Designing a minibinder against a colicin D immunity protein domain

A lone tryptophan, the only one in the target's sequence, sits near one end of a largely helical site, among tyrosines and charged side chains. The target is a colicin D immunity protein domain-containing protein from Sneathia, possibly just one domain of it, and the binder is an 83-residue minibinder.

Target sequence: MKFIDYINKIKKHLSNPNKTCDEYFKFYMEIDSNYPSKNLSYDEEYFVDDIREVTEYTEYWNKTKHFKKLDEELKKVLAKYGY

Starting binder: GERERIDLERALWKAQLKRQVLSDFIPSIPGQLKELRERAAQGTAPDPAAEAAEEAALVRDEPQHKVELREAIARIEEVKAKL

Every structure here, and every rise or fall in binding, comes from computation and has not been checked by experiment. Each trial mutates the template, meaning the best design so far, and is compared with it.

The binder's first helix lies along the site. Its Arg10 and Lys14 face an acidic patch formed by target Asp49, Asp50 and Glu53. Binder Leu17, Val21 and Phe25 follow a stretch that includes target Val54, Tyr57, Tyr60 and the tryptophan, Trp61. Binder Asp24 reaches target His66 and Lys69, and the second helix adds contacts from Glu54 and His65.

Trial 1. Lys18 to Arg, in the first helix, leaves predicted affinity about the same. The lysine rests against target Tyr57, whereas the arginine only grazes Tyr57 and Glu56. Both side chains are long and positive, which may be why the looser contact costs nothing evident. The template stays as it is.

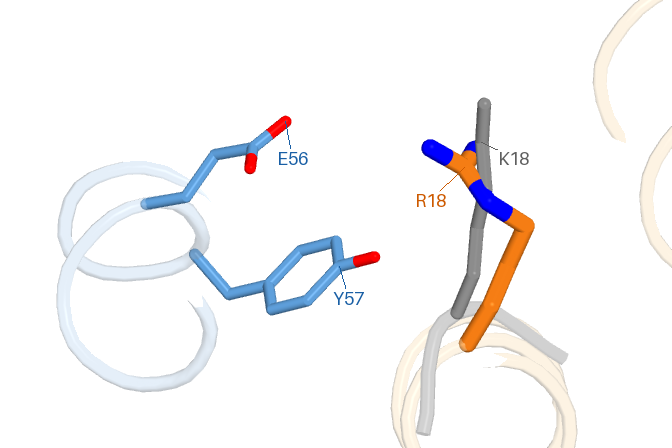
Lys18 to Arg beside target Glu56 and Tyr57, with the old side chain gray, the new one orange and the target's residues blue. In every panel, a dashed line is a polar contact in that particular model; some don't hold up in repeat predictions, and the text doesn't count them.

Trial 2. Arg10 to Ile with Gln32 to Tyr, both in the first helix, is predicted to weaken binding. In the template, Arg10 lies against target Tyr46 and forms salt bridges with Asp49 and Asp50, while Gln32 touches target Lys63. The mutant cannot be placed reliably on the target, so its contacts are unknown. Isoleucine cannot pair with the aspartates, a plausible cost, but the tyrosine may contribute too. Neither mutation is kept.

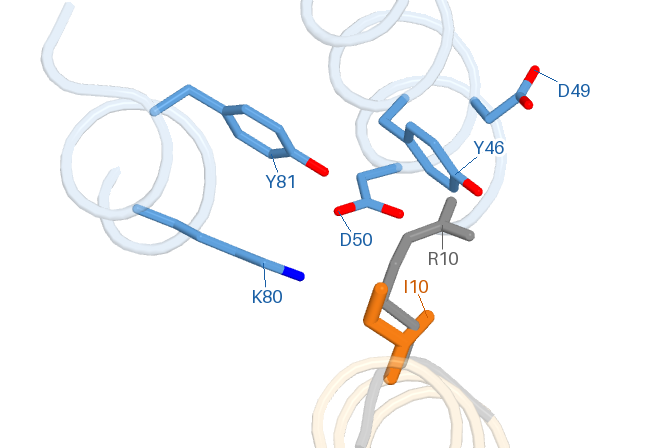
Arg10 to Ile, with target Tyr46, Asp49, Asp50, Lys80 and Tyr81.

Trial 3. Lys14 to Arg with Asp24 to Asn has no appreciable predicted effect. Position 14 stays against target Glu53 and trades a salt bridge with Asp49 for bridges with Asp50 and Glu53. Asn24 still touches target His66, but lacks the aspartate's hydrogen bond to it and the salt bridge with Lys69. Either those polar links matter little or the arginine makes up for them. The template is unchanged.

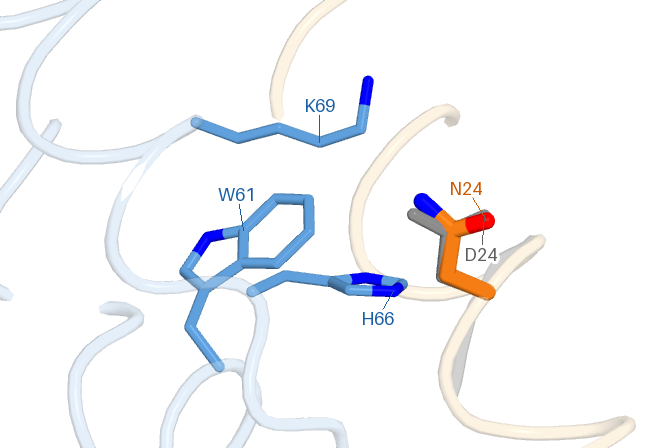
Asp24 to Asn near target Trp61, His66 and Lys69.

Trial 4. With Leu17 to Ile, predicted affinity is lower. The leucine sits in the middle of the interface, touching target Glu53, Val54, Tyr57 and Glu73; the isoleucine keeps only Tyr57 and Glu73. The two are isomers, but isoleucine branches closer to the backbone, so this position appears to depend on shape as well as hydrophobicity. Leucine stays.

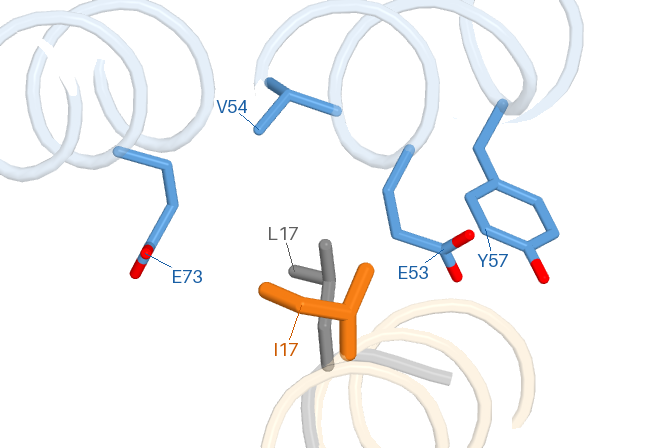
Leu17 to Ile among target Glu53, Val54, Tyr57 and Glu73.

Trial 5. Arg10 to Tyr together with Leu17 to Tyr has a strongly negative predicted effect. No dependable binding arrangement emerges. The first mutation removes the charge that pairs with target Asp49 and Asp50, and the second brings a large polar ring to the spot between target Val54 and Tyr57. Either could be responsible, and both are dropped.

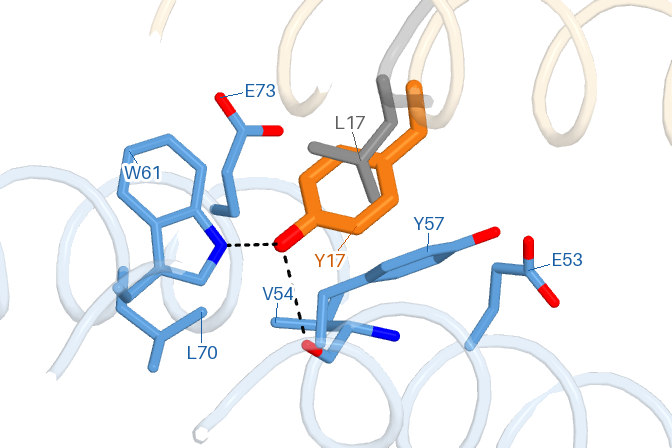
Leu17 to Tyr, with target Glu53, Val54, Tyr57, Trp61, Leu70 and Glu73.

Trial 6. Arg10 to His, combined with Glu54 to Lys in the second helix, makes little difference to predicted affinity. His10 gives up the salt bridges but touches target Tyr46 and Asp49 and hydrogen-bonds to Asp50. Binder Lys54 loses the glutamate's bridge with target Lys63, and instead lies against Tyr60 and hydrogen-bonds to its backbone. The whole binder shifts: its Asp7 gains a hydrogen bond to target Tyr42, and its Trp13 leaves target Glu53, Val54 and Glu73 for Lys76 and Lys80. The new contacts seem to balance the lost ones, and the template stands.

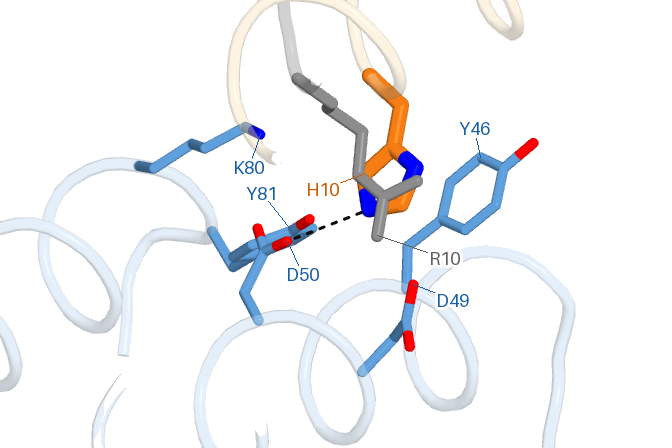
Arg10 to His beside target Tyr46, Asp49, Asp50, Lys80 and Tyr81.

Trial 7. Arg10 to His with Val21 to Trp is predicted to weaken binding greatly. The complex is too uncertain for its contacts to be read. In the template, the small valine nestles among target Tyr57, Tyr60 and Trp61, where a tryptophan may well not fit. His10 is tolerated in trial 6, which points toward position 21, although its partner mutation there is different. The pair is discarded.

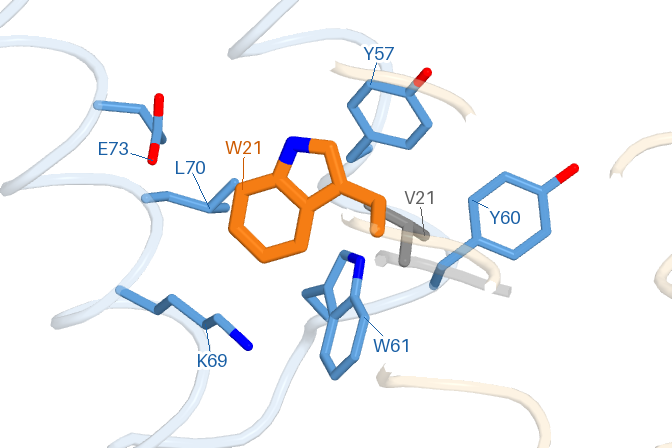
Val21 to Trp, with target Tyr57, Tyr60, Trp61 and nearby residues.

Trial 8. For Lys14 to Arg alone, the predicted effect is neutral. The side chain still lies against target Glu53, and its salt bridge moves from Asp49 to Asp50. This acidic patch seems to accept either positive residue. The result also suggests that arginine is not masking a large penalty from Asn24 in trial 3. The template keeps its lysine.

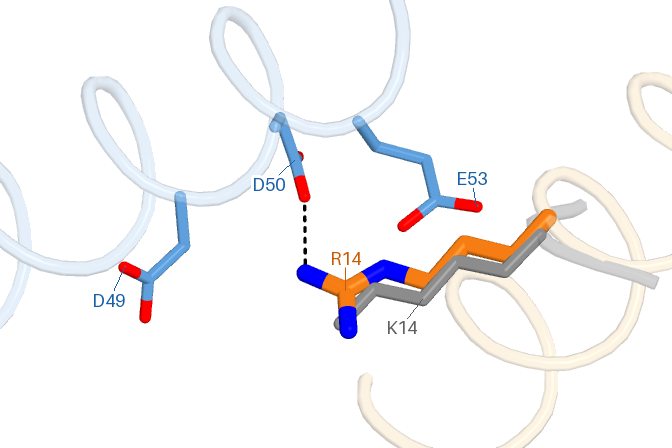
Lys14 to Arg facing target Asp49, Asp50 and Glu53.

Trial 9. Trp13 to Met in the first helix, with Asp61 to Glu in the second, is predicted to strengthen binding. The tryptophan touches target Asp50, Glu53, Val54 and Val77 and hydrogen-bonds to Glu73, while the methionine touches only Asp50. Binder position 61 has no lasting target contact in either form. Elsewhere, binder Asp24 gains a hydrogen bond to target Thr64, and Arg10 is no longer close to the like charge of target Lys80. Binder Leu17 and Gln32 lose touch with target Tyr57 and Lys63, respectively. A slimmer side chain may let the helix settle more comfortably, but the contacts do not clearly explain the gain, and neither mutation is tested alone. Both enter the template.

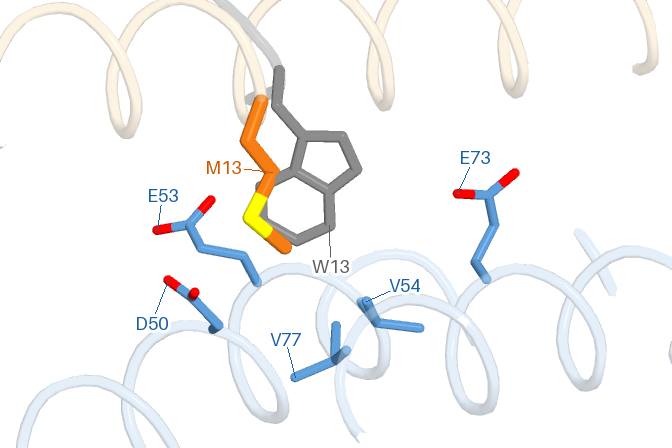
Trp13 to Met, with target Asp50, Glu53, Val54, Glu73 and Val77.

Trial 10. Predicted affinity is much lower for Ile6 to Ala with Leu17 to Ile. Ile6, early in the first helix, just brushes target Tyr46, and alanine makes no persistent contact. Ile17 keeps target Glu53 and Val54 but exchanges Glu73 for Tyr57, and binder Gln32 regains target Lys63. These modest shifts hardly explain so large a drop. Trial 4 makes Ile17 a likely contributor, though the alanine may add to the cost. Neither is carried forward.

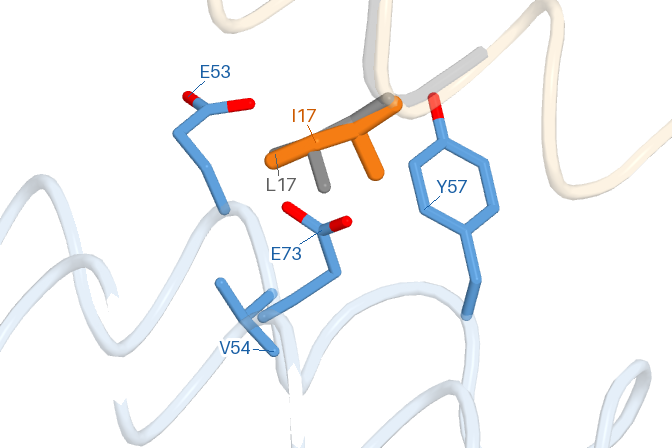
Leu17 to Ile in the updated template, with target Glu53, Val54, Tyr57 and Glu73.

Trial 11. Ser28 to Asp, farther along the first helix, has a large negative predicted effect. The serine only skims target Thr64, and the mutant has no trustworthy placement. With target Lys63 nearby, a negative charge might look attractive. Aspartate, however, is bulkier than serine and costly to strip of water, which may matter at this edge of the interface. Serine remains.

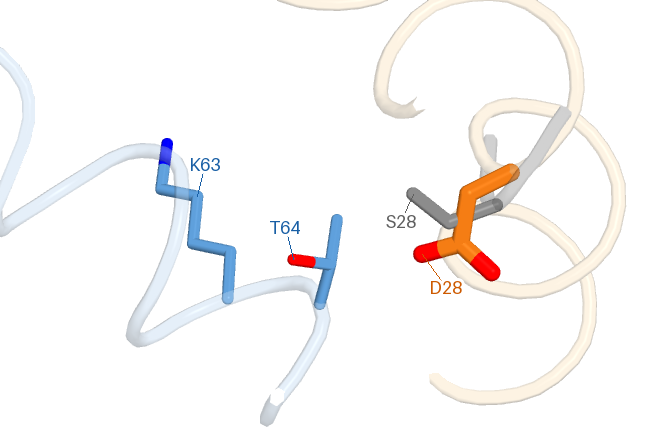
Ser28 to Asp near target Lys63 and Thr64.

Trial 12. Gln20 to Tyr, in the first helix, gives higher predicted affinity. The glutamine hydrogen-bonds to target Glu73. The tyrosine gives up that bond and lies against Trp61, Lys69 and Glu73. An aromatic ring can cover both the tryptophan and the carbon chains of the charged residues, and this broader contact probably outweighs an exposed hydrogen bond. Tyr20 joins the template.

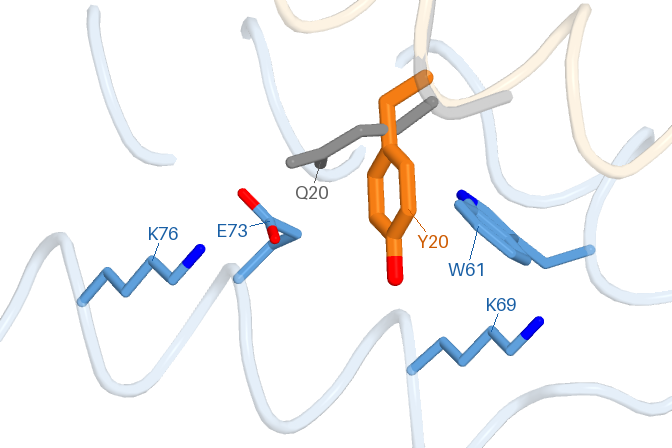
Gln20 to Tyr, with target Trp61, Lys69, Glu73 and Lys76.

Trial 13. Tyr20 to His with Asp24 to Glu is predicted to weaken binding sharply. The mutant's position on the target is unresolved. Histidine offers a smaller, more polar ring to target Trp61, Lys69 and Glu73. Asp24 touches target Trp61, hydrogen-bonds to Thr64 and His66 and pairs with Lys69, a network that the longer glutamate may overshoot. Since the similarly sized Asn24 is tolerated in trial 3, length could matter more than charge there, but the two mutations cannot be separated. Both are rejected.

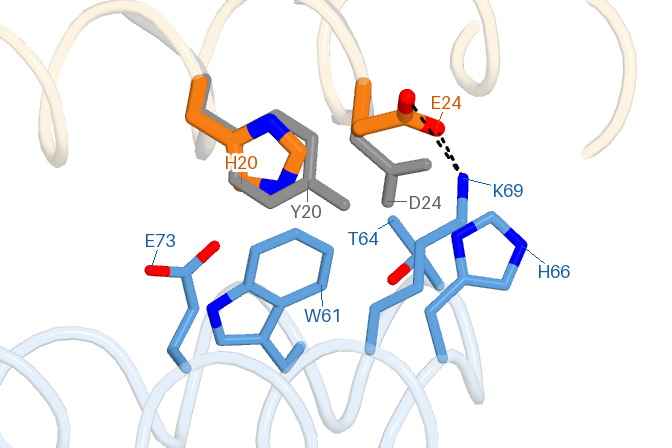
Tyr20 to His and Asp24 to Glu, with target Trp61, Thr64, His66, Lys69 and Glu73.

Trial 14. With Lys18 to Met, predicted affinity is far lower. Both side chains rest against target Tyr57, so the contacts do not account for the loss. Arginine is tolerated here in trial 1, which suggests that positive charge matters, perhaps through longer-range attraction to the target's acidic surface. Lysine is retained.

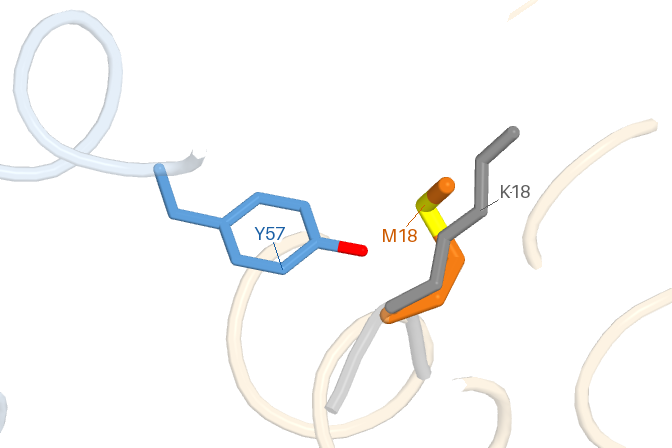
Lys18 to Met against target Tyr57.

Trial 15. His65 to Thr, in the second helix, leaves predicted binding essentially unchanged. The histidine touches target Tyr60, whereas the shorter threonine holds no stable contact, and binder Asp24 also loses its hydrogen bond to target Thr64. Both interactions appear dispensable. The template keeps His65.

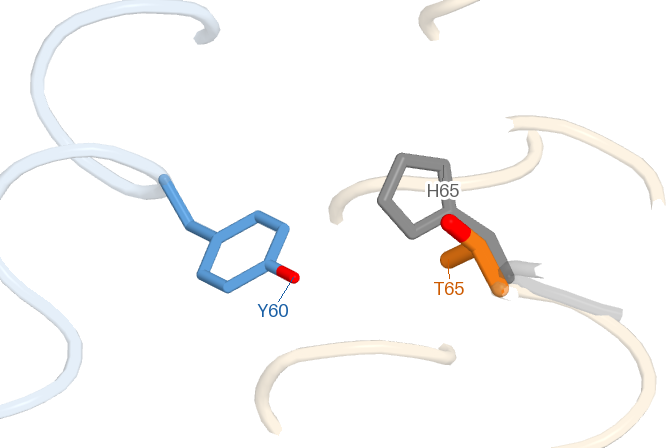
His65 to Thr near target Tyr60.

Trial 16. The predicted effect of Lys18 to Arg with Glu54 to Leu is strongly negative. In the template these binder residues contact target Tyr57 and Lys63, respectively; the mutant yields no credible complex. Arg18 is neutral on the earlier template, so suspicion falls on the leucine. Loss of the Lys63 salt bridge is an incomplete explanation, because Lys54 also loses it in trial 6. Binder position 54 may simply prefer a polar side chain. Neither mutation is adopted.

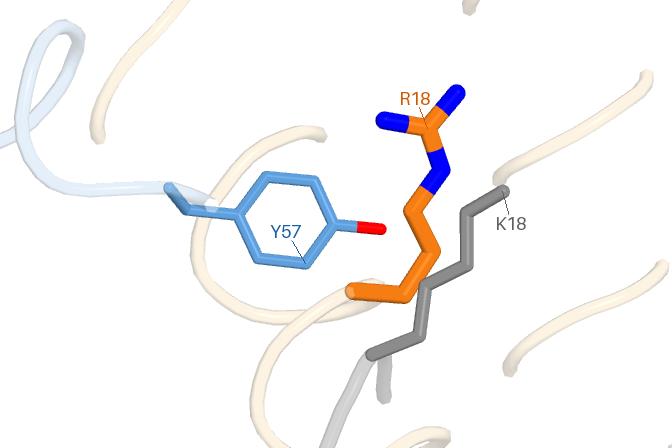
Lys18 to Arg in the current template, beside target Tyr57.

The best design is the template from trial 12, carrying Trp13 to Met, Gln20 to Tyr and Asp61 to Glu. Its predicted affinity is much higher than that of the starting binder, and its interface is modelled with confidence.

Final binder: GERERIDLERALMKAQLKRYVLSDFIPSIPGQLKELRERAAQGTAPDPAAEAAEEAALVREEPQHKVELREAIARIEEVKAKL

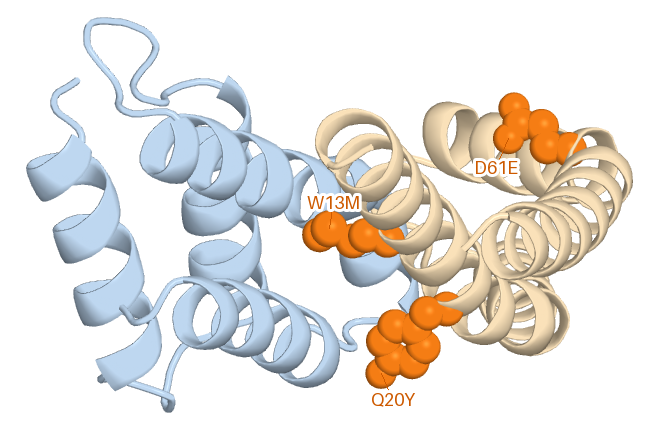
The whole final complex, with the target pale blue, the binder pale orange and the side chains that differ from the start as orange spheres.

For this target, the predictions favor a helix with a closely fitted hydrophobic center: leucine at binder position 17 against target Val54 and Tyr57, a small valine at 21 among Tyr57, Tyr60 and Trp61, and tyrosine at 20 across Trp61, Lys69 and Glu73. Binder Leu22 and Phe25 also lie against target Tyr60, though neither is varied. Methionine at 13 is favored over tryptophan, at least alongside Glu61.

Around that center, the predictions favor lysine or arginine at binder positions 14 and 18, and at 10 a side chain able to bond with the target's aspartates, such as arginine. A short polar residue suits 24, serine suits 28, and 54 seems best kept polar, while 65 is more forgiving. Single mutations argue against isoleucine at 17, methionine at 18 and aspartate at 28. Paired mutations suggest, less certainly, avoiding bulky rings at 17 and 21, isoleucine or tyrosine at 10, histidine at 20, glutamate at 24 and leucine at 54.